# Problems in binder design: a nanobody against a Vibrio DUF3024 domain-containing protein

Target sequence: MGLVSLLQKQIESRARAICEQRNRSLPAELGKATYEVTDNGVLFIKQHFLLDSTHCDYMLPVAKVQWDDERSAWLLSMPDESKEERWLPYPYLAQSHDLTAIMREVDKDPKSVFWDD

Starting nanobody, the first template: QVQLVESGGGLVQAGGSLRLSCAASGRTFSNYWMGWFRQAQGKEREFVATISPSGSLTYYTNSVKGRFTISRDDATNTVYLQMNSLKPEDTAIYYCAAGSPFIFKRAELEKTMDYWGQGTQVTVSS

A model of the two together, with the target as the first chain:
């Protein structure tokens, strides 16, 4: 009772920290990092603001982190930039039992596939 | 597969308040961006407000920012628009809409909405 809720809070806290660090460290014209908590994980998003706008004009998907009960593991997905607009497994760390490893991969983006900076 | 029914419209004096409701039925409500749009007589329908599936992200058109508040209640499958400090220029038919775009674009948000309600009239008298 409450285990899923506690895990959701941990996921949200880590996602918030990643997004806040990026927003503090990078210029706003590269986009603002944010997230959306989901039923089984978190979706990372980059928000973009057009000139003379004080609100988000478009948002691009960045990364999706999901718990998979069958695998007892976290899945990490990247957006497919093809015309199909879909999620693909992130080939360099598609799954892990270790949420910290998954979140660090999104944060560090060592292959430059998530944040497109 | 999603049906949207607006309610709560009516006649109100300038400076007054109204709360619009949009009851959703059908598939899982929590998977959709929900939005409010409005169309004044002789004008194109325009974006008013939208709220993300979790409720954590909200966006407003500039003319309503600070006066209108969008919210959602996933337990009752209902989205709300609280409209305060109403002005005659807020007079319009208000539409509830739902969509699940992969890429969110504010300028094209109307096109990404898959489901629409019938609309409810809001009239603000001076």
């Amino acid at each position: 009772m409450g285990l899923v809720s506690l895990l959701q809070k941990q996921i949200e806290s880590r996602a918030r920290a990643i997004c806040e660090q990026r927003n503090r460290s990078l210029p706003a014209e590269l986009g603002k990092a944010t997230y959306e908590v989901t039923d089984n994980g978190v979706l990372f998003i980059k928000q973009h603001f057009l000139l003379d706008s004080t609100h988000c004009d478009y948002m691009l998907p960045v990364a999706k982190v999901q718990w998979d009960d069958e695998r007892s593991a976290w899945l990490l997905s990247m957006p497919d930039e093809s015309k199909e607009e879909r999620w693909l497994p992130y080939p360099y760390l598609a799954q892990s039992h270790d949420l910290t490893a998954i979140m660090r991969e999104v944060d560090k983006d060592p292959k430059s596939v998530f944040w497109d900076d | 597969q999603v049906q949207l029914v607006e309610s709560g419209g009516g006649l109100v004096q300038a400076g007054g308040s109204l709360r619009l409701s949009c009851a959703a039925s059908g598939r899982t409500f929590s998977n959709y961006w929900m939005g409010w749009f409005r169309q004044a007589q002789g004008k194109e329908r325009e974006f008013v407000a939208t709220i993300s599936p979790s409720g954590s992200l909200t966006y407003y058109t500039n003319s309503v920012k600070g006066r209108f508040t969008i919210s959602r209640d996933d337990a009752t499958n209902t989205v709300y628009l609280q409209m305060n400090s109403l002005k005659p220029e807020d007079t319009a038919i208000y539409y509830c809409a739902a969509g699940s775009p992969f890429i969110f674009k504010r300028a094209e948000l109307e096109k990404t909405m898959d489901y629409w309600g019938q609309g409810t009239q809001v009239t603000v008298s001076s």

Every structure and every effect on binding below is computed, a model's reasonable guess and not a laboratory measurement. Residues are numbered sequentially along each chain.

## 1. S56R

Residue S56 sits in CDR2 of the binder. Judge the S56R variant: does binding to the target drop?

**Prediction:** No, it climbs, by a plain margin, and R56 joins the template. In the starting design, the S56 side chain hydrogen-bonds to the target's E36. R56 gives up that bond, but its side chain hydrogen-bonds to T34 and to the backbone of Y35, and it lies against Y35 as well. A likely reason is length: arginine reaches more of this target strand than serine can.

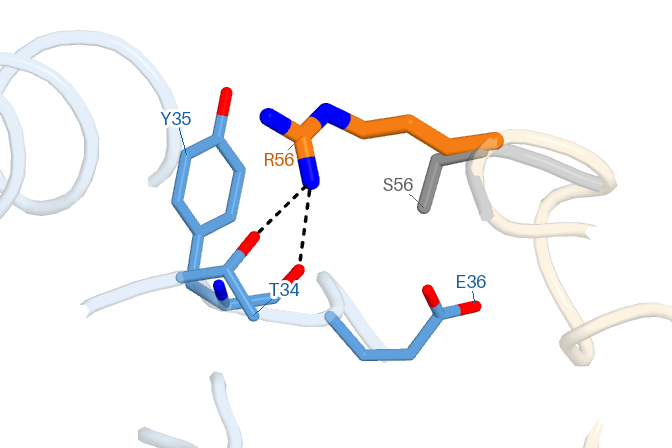
Close-up of S56R, with the old side chain in gray, the new one in orange and the target's T34, Y35 and E36 in blue. Each close-up shows one of several predicted models, with close polar atoms joined by dashes; the text goes by what most predictions agree on, which may be fewer bonds.

## 2. L57Y

Next door in CDR2 is L57. If you tried L57Y in the binder, what outcome for binding would you anticipate?

**Prediction:** A steep decline, so the template keeps L57. In the template, L57 makes only light contact with the target's T34, Y35, E36, I45 and M59. With Y57, the model can no longer place the binder on the target with confidence, so there are no new contacts to read. Tyrosine is much bulkier than leucine, and the space here may not admit it.

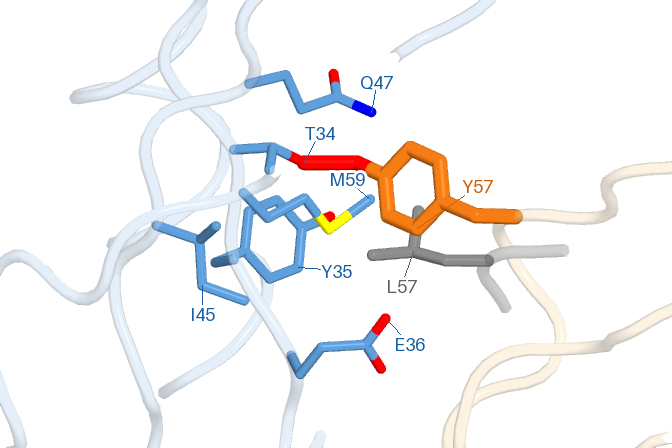
Close-up of L57Y with the target's T34, Y35, E36, I45, Q47 and M59.

## 3. R106D

R106 lies in CDR3, and this swap reverses its charge. I would appreciate it if you could let me know whether the R106D substitution tends to improve or spoil binding to the target.

**Prediction:** It tends to improve it, and by a large margin; D106 enters the template beside R56. R106 touches the target's H55, C56 and D57 only lightly in the template, and D106 has no lasting contact at all. The gains appear elsewhere in the binder: W33 now packs against the target's I45, S52 against E36 and L57 against T34. Perhaps little is lost with R106 because it was holding so little, but the contacts don't explain why the gain is so large.

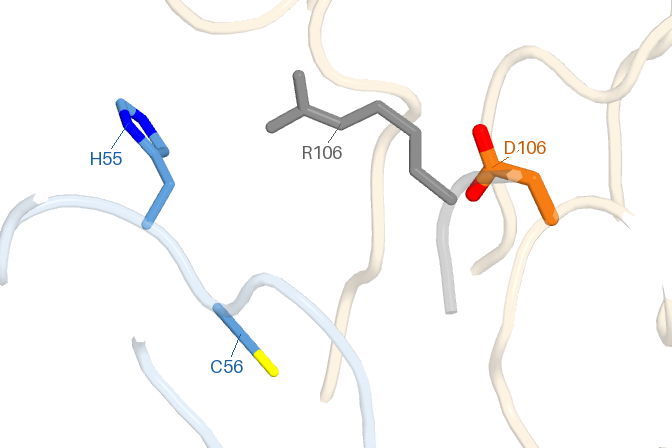
Close-up of R106D with the target's H55 and C56.

## 4. L57G

The template now has L57 resting on the target's T34. Should I expect L57G to leave binding to the target intact, or change it?

**Prediction:** Change it, much for the worse; L57 stays. Glycine has no side chain to replace leucine's contact with T34, and the model finds no binding pose it trusts. The loss suggests that some nonpolar bulk is needed here, even though L57 touches little of the target.

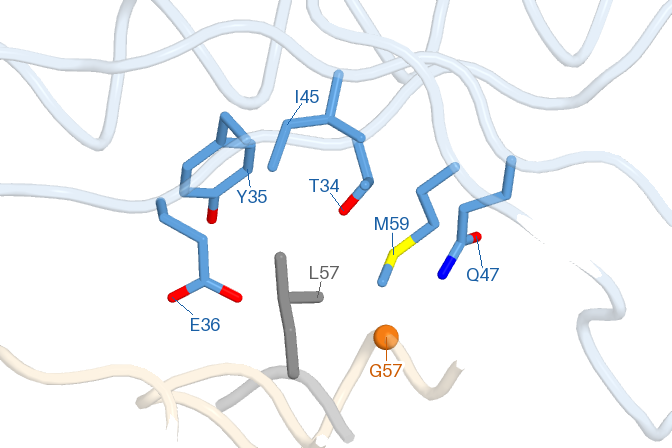
Close-up of L57G with the target's T34, Y35, E36, I45, Q47 and M59.

## 5. F102E

F102, in CDR3, packs against the target's P61, P79, E85, R86 and W87. Judge the F102E variant: does binding to the target drop?

**Prediction:** Yes, it drops a long way, and F102 is retained. E102 leaves that whole patch and forms a salt bridge with the target's K64 instead. Elsewhere, L57 picks up contacts with E36 and M59, while W33 loses I45, R56 loses its hydrogen bond to T34, and the binder's K65 loses one to the backbone of C56. One new charge pair apparently doesn't make up for a large nonpolar ring set against prolines and a tryptophan.

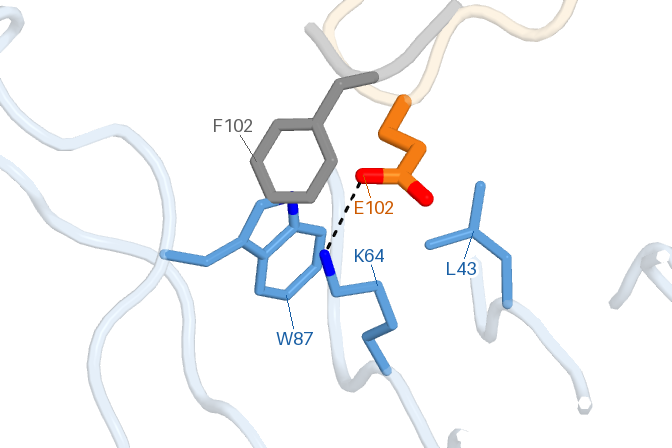
Close-up of F102E, the old binder laid onto the new pose, with the target's L43, K64 and W87.

## 6. L57Y, on the newer template

The template has gained D106 since this swap was first tried. If you tried L57Y in the binder now, what outcome for binding would you anticipate?

**Prediction:** A decline, again a large one, and the template is unchanged. L57 now has a definite contact with the target's T34, but Y57 still leaves the model without a pose it can stand behind. The change at position 106 doesn't rescue tyrosine, which fits the idea that it is too large for this spot.

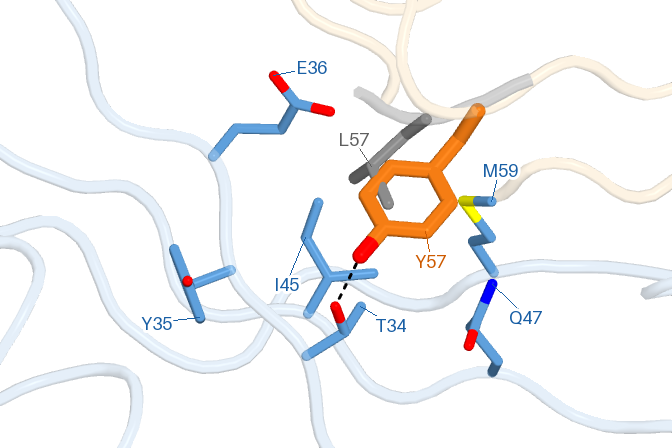
Close-up of L57Y on the newer template, with the target's T34, Y35, E36, I45, Q47 and M59.

## 7. L57F

Phenylalanine is tyrosine without the hydroxyl. I would appreciate it if you could let me know whether the L57F substitution tends to improve or spoil binding to the target.

**Prediction:** It tends to spoil it, badly, and L57 remains. The contact with the target's T34 goes, and once more no reliable placement emerges. Since phenylalanine fails just as tyrosine does, the hydroxyl is probably not the main problem; the size of the ring is the likelier one.

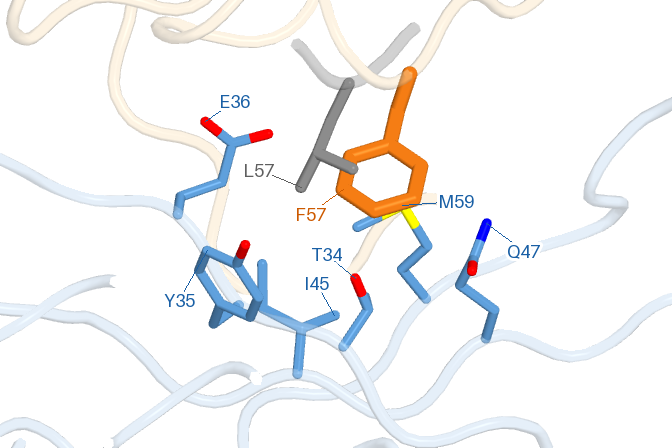
Close-up of L57F with the target's T34, Y35, E36, I45, Q47 and M59.

## 8. Y59E

Y59, also in CDR2, packs on the target's D57 and Y58, and its side chain hydrogen-bonds to the backbone of D57. Should I expect Y59E to leave binding to the target intact, or change it?

**Prediction:** Change it, and severely for the worse; Y59 is kept. E59 shifts to C56, packing there and hydrogen-bonding to its backbone, and loses both D57 and Y58. W33 also loses I45, S52 its packing on E36, and K65 its bond to the C56 backbone. A negative side chain is probably unwelcome so near the target's own negative D57.

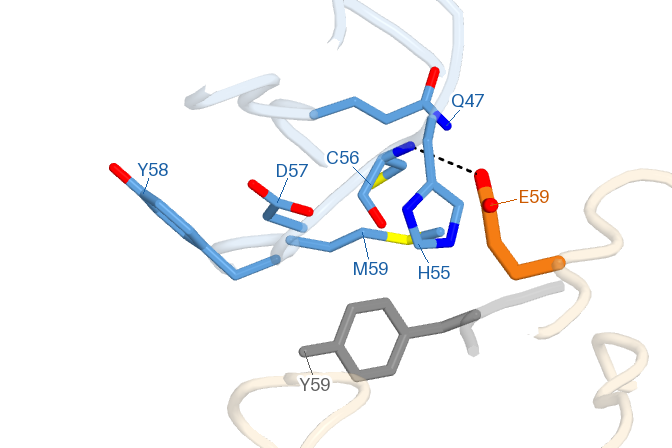
Close-up of Y59E with the target's Q47, H55, C56, D57, Y58 and M59.

## 9. Y59H

Histidine keeps an aromatic ring, though a smaller one. Judge the Y59H variant: does binding to the target drop?

**Prediction:** Yes, it drops, plainly though less drastically than with glutamate, and the template stands. H59 still packs on the target's D57, but the contact with Y58 and the hydrogen bond to the D57 backbone are both gone. The smaller ring probably covers too little of this strand.

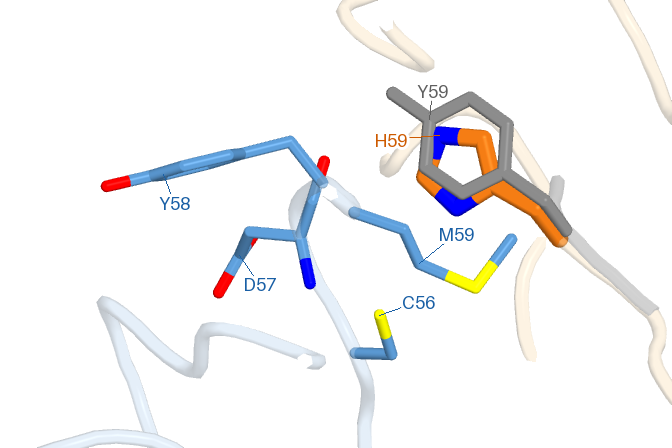
Close-up of Y59H with the target's C56, D57, Y58 and M59.

## 10. S54R

S54 in CDR2 holds the target's E36 twice, with one hydrogen bond from its backbone and one from its side chain. If you tried S54R in the binder, what outcome for binding would you anticipate?

**Prediction:** A decline, and a large one; S54 stays in place. R54 keeps the backbone hydrogen bond, packs on E36 and adds a salt bridge with the target's D39, yet the serine side chain's own bond to E36 is lost. On paper this looks like a fair exchange, so the contacts alone don't account for the size of the loss. Arginine's much greater bulk may be hard to fit here.

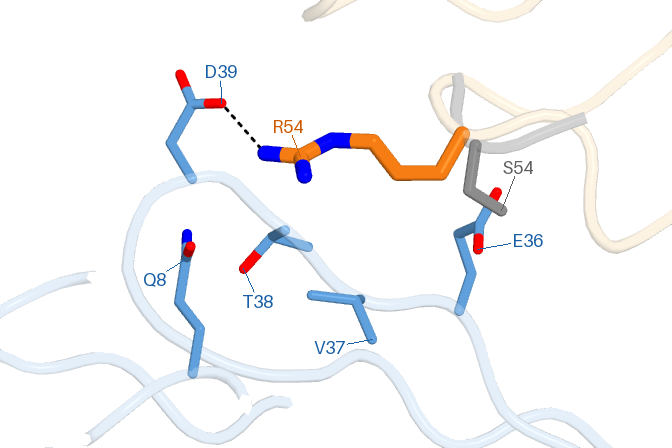
Close-up of S54R with the target's Q8, E36, V37, T38 and D39.

## 11. Y59K

Lysine brings a positive charge close to the target's D57. I would appreciate it if you could let me know whether the Y59K substitution tends to improve or spoil binding to the target.

**Prediction:** It tends to spoil it, by a plain margin, and Y59 holds its place. K59 keeps the hydrogen bond to the D57 backbone and the packing on Y58, but no longer packs on D57. Away from the swap, W33 loses I45, K65 its bond to the C56 backbone, and I103 its contact with E85. Lysine's flexible chain is probably a poor stand-in for tyrosine's broad ring.

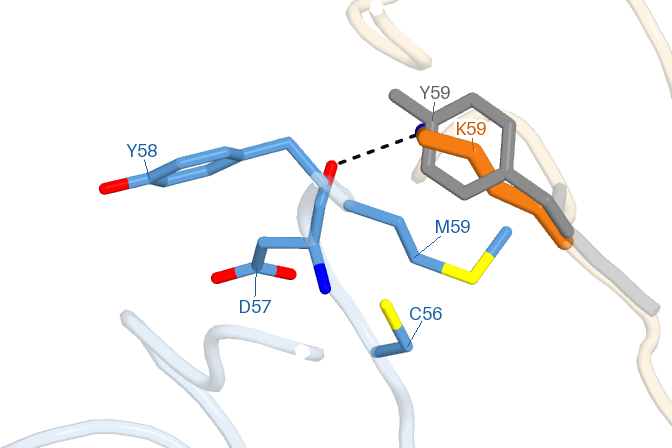
Close-up of Y59K with the target's C56, D57, Y58 and M59.

## 12. L57T

Threonine is smaller and more polar than leucine. Should I expect L57T to leave binding to the target intact, or change it?

**Prediction:** Change it, much for the worse, so L57 survives again. This time there is a pose to read: T57 packs on the target's M59 instead of T34. Around the target's E85, I103 loses its packing and K111 its salt bridge, while the binder's E108 no longer sits close with its matching negative charge. Threonine probably offers too little nonpolar surface to replace leucine.

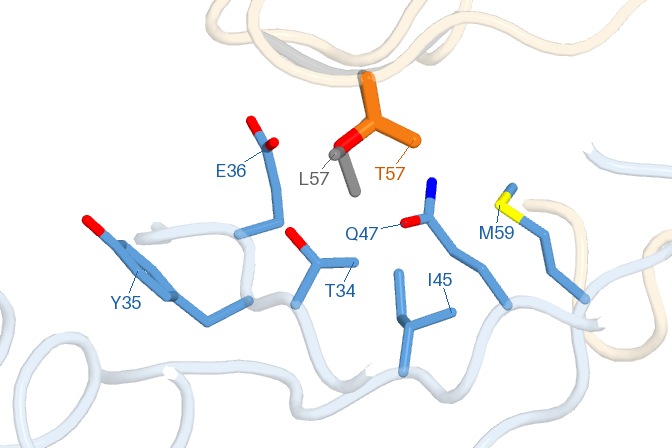
Close-up of L57T with the target's T34, Y35, E36, I45, Q47 and M59.

## 13. F102D

Aspartate is shorter than the glutamate tried earlier at this position. Judge the F102D variant: does binding to the target drop?

**Prediction:** Yes, it drops sharply, and F102 remains. D102 forms a salt bridge with the target's K64, hydrogen-bonds to W87 and still packs on R86 and W87, but it loses P61, P79 and E85. Y59 gains M59, while I103 and K111 lose their contacts with E85, and E108 moves out of that residue's reach. As with glutamate, new polar contacts don't seem to repay the lost nonpolar cover.

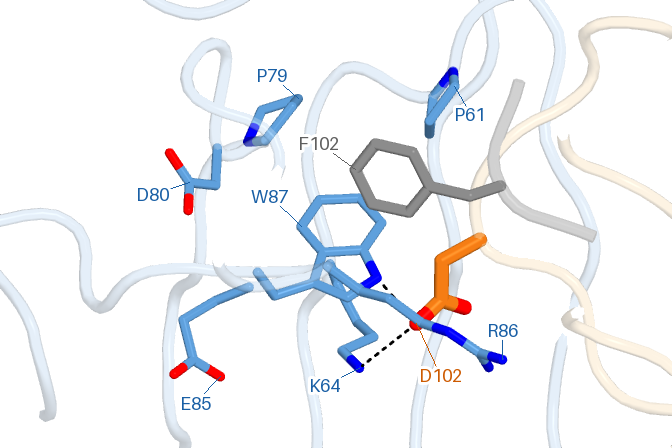
Close-up of F102D with the target's P61, K64, P79, D80, E85, R86 and W87.

## 14. F102Y

This swap keeps the ring and adds a hydroxyl. If you tried F102Y in the binder, what outcome for binding would you anticipate?

**Prediction:** A decline, surprisingly large for so small a change, and the template is untouched. Y102 packs on the target's E84 and E85 and loses P61, P79, R86 and W87. I103 and K111 lose E85 too. The added polar group may sit poorly among the prolines and the tryptophan.

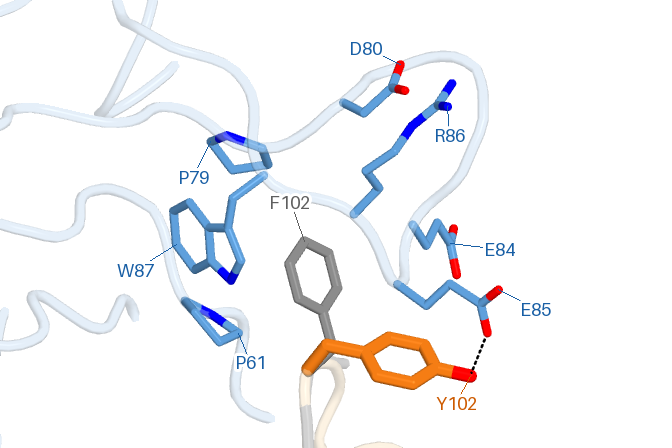
Close-up of F102Y with the target's P61, P79, D80, E84, E85, R86 and W87.

## 15. F104W

F104 in CDR3 packs on the target's M59 and pairs with it, backbone to backbone. I would appreciate it if you could let me know whether the F104W substitution tends to improve or spoil binding to the target.

**Prediction:** It tends to improve it, by a plain margin, and W104 joins R56 and D106 in the template. W104 keeps both links to M59 and adds packing on I45. F102 gains D80, while R56 loses its hydrogen bond to T34 and I103 its contact with E85; E108 also moves away from the like-charged E85. The larger aromatic surface probably covers more of the nonpolar pair, I45 and M59.

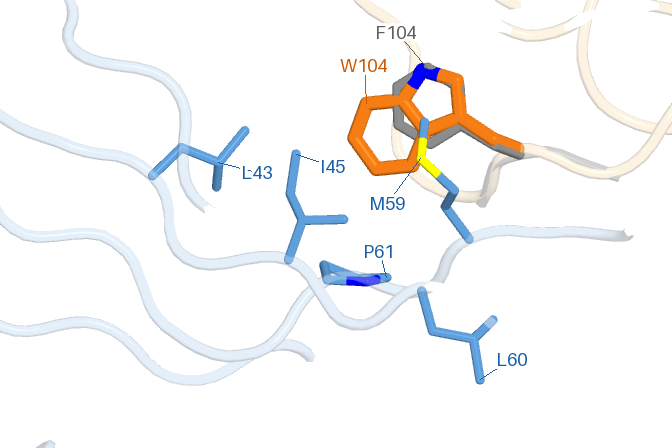
Close-up of F104W with the target's L43, I45, M59, L60 and P61.

## 16. S52V

S52 in CDR2 hydrogen-bonds to the target's E36 and packs on it. Should I expect S52V to leave binding to the target intact, or change it?

**Prediction:** Change it, greatly for the worse; S52 is retained. Valine's side chain cannot hydrogen-bond, so E36 loses a partner, and the model offers no placement worth trusting. A nonpolar group facing a charged residue is a likely cause.

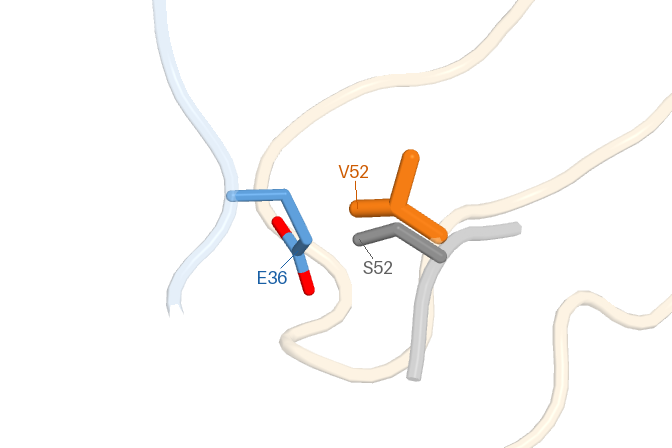
Close-up of S52V with the target's E36.

## 17. S52I

Isoleucine is nonpolar like valine, and larger. Judge the S52I variant: does binding to the target drop?

**Prediction:** Yes, it drops heavily, and the template doesn't move. I52 likewise cannot replace serine's hydrogen bond to the target's E36, and again the modelled pose is too uncertain to interpret. The shared failure suggests that the lost polar group matters here, though added bulk could contribute in both variants.

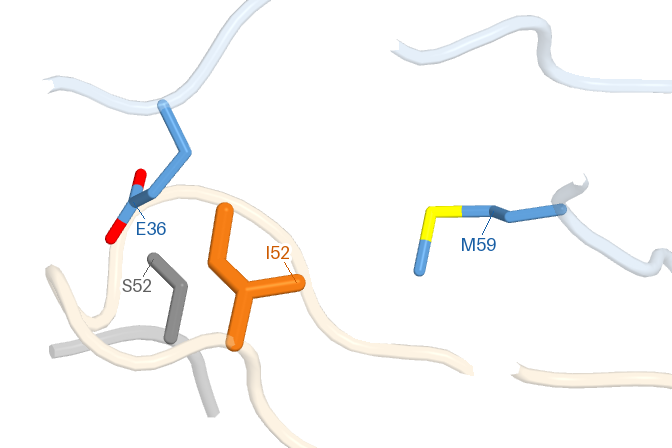
Close-up of S52I with the target's E36 and M59.

## 18. F102L

In the current template F102 packs on the target's P61, P79, D80, E81, R86 and W87. If you tried F102L in the binder, what outcome for binding would you anticipate?

**Prediction:** A decline, plain but milder than with the charged swaps or tyrosine, and F102 stays. L102 keeps R86 and W87 and touches E85, but loses P61, P79, D80 and E81. Leucine is nonpolar, as the site seems to favor, but probably too small to span it.

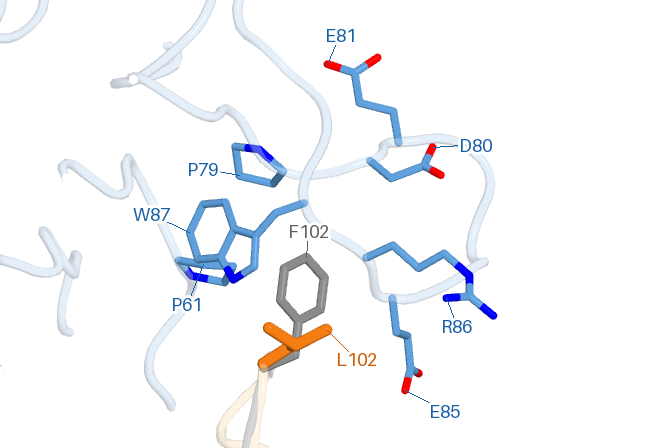
Close-up of F102L with the target's P61, P79, D80, E81, E85, R86 and W87.

## The best design

The overall best is the template as it now stands, the starting nanobody with S56R, R106D and F104W. It is predicted to bind far better than the start, in a pose the model holds with confidence.

Best design: QVQLVESGGGLVQAGGSLRLSCAASGRTFSNYWMGWFRQAQGKEREFVATISPSGRLTYYTNSVKGRFTISRDDATNTVYLQMNSLKPEDTAIYYCAAGSPFIWKDAELEKTMDYWGQGTQVTVSS

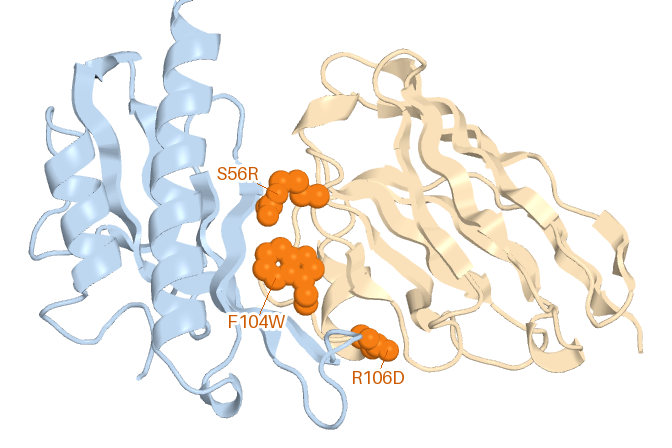
The whole final complex, target in pale blue and binder in pale orange, with the side chains that differ from the start as orange spheres.

## What this target wants from a binder

The predictions favor a binder that meets the target's E36 with small polar side chains. S52 and S54 do this in CDR2, and valine or isoleucine at 52, or arginine at 54, costs a great deal. At 56, a long arginine that reaches the Y35 backbone is preferred to serine.

Position 57 wants leucine. Glycine and threonine fall short, phenylalanine and tyrosine appear too big, and every one of them is predicted to be far worse. Position 59 wants tyrosine, which covers D57 and Y58 and bonds to the D57 backbone. Histidine and lysine each keep part of that and lose less than glutamate, whose negative charge is best avoided beside D57.

In CDR3, position 102 calls for a large, purely nonpolar ring against P61, P79 and W87. Leucine is the mildest loss, while acids and even tyrosine cost much more. A salt bridge to K64 is no substitute. Position 104 favors tryptophan over phenylalanine, across I45 and M59.

Aspartate is strongly favored over arginine at 106, but it makes no steady contact, so the reason remains open and the result is a weak basis for a general rule. W33, K65, I103 and K105 also touch the target in the best design. None was varied, so their importance is untested even in the model.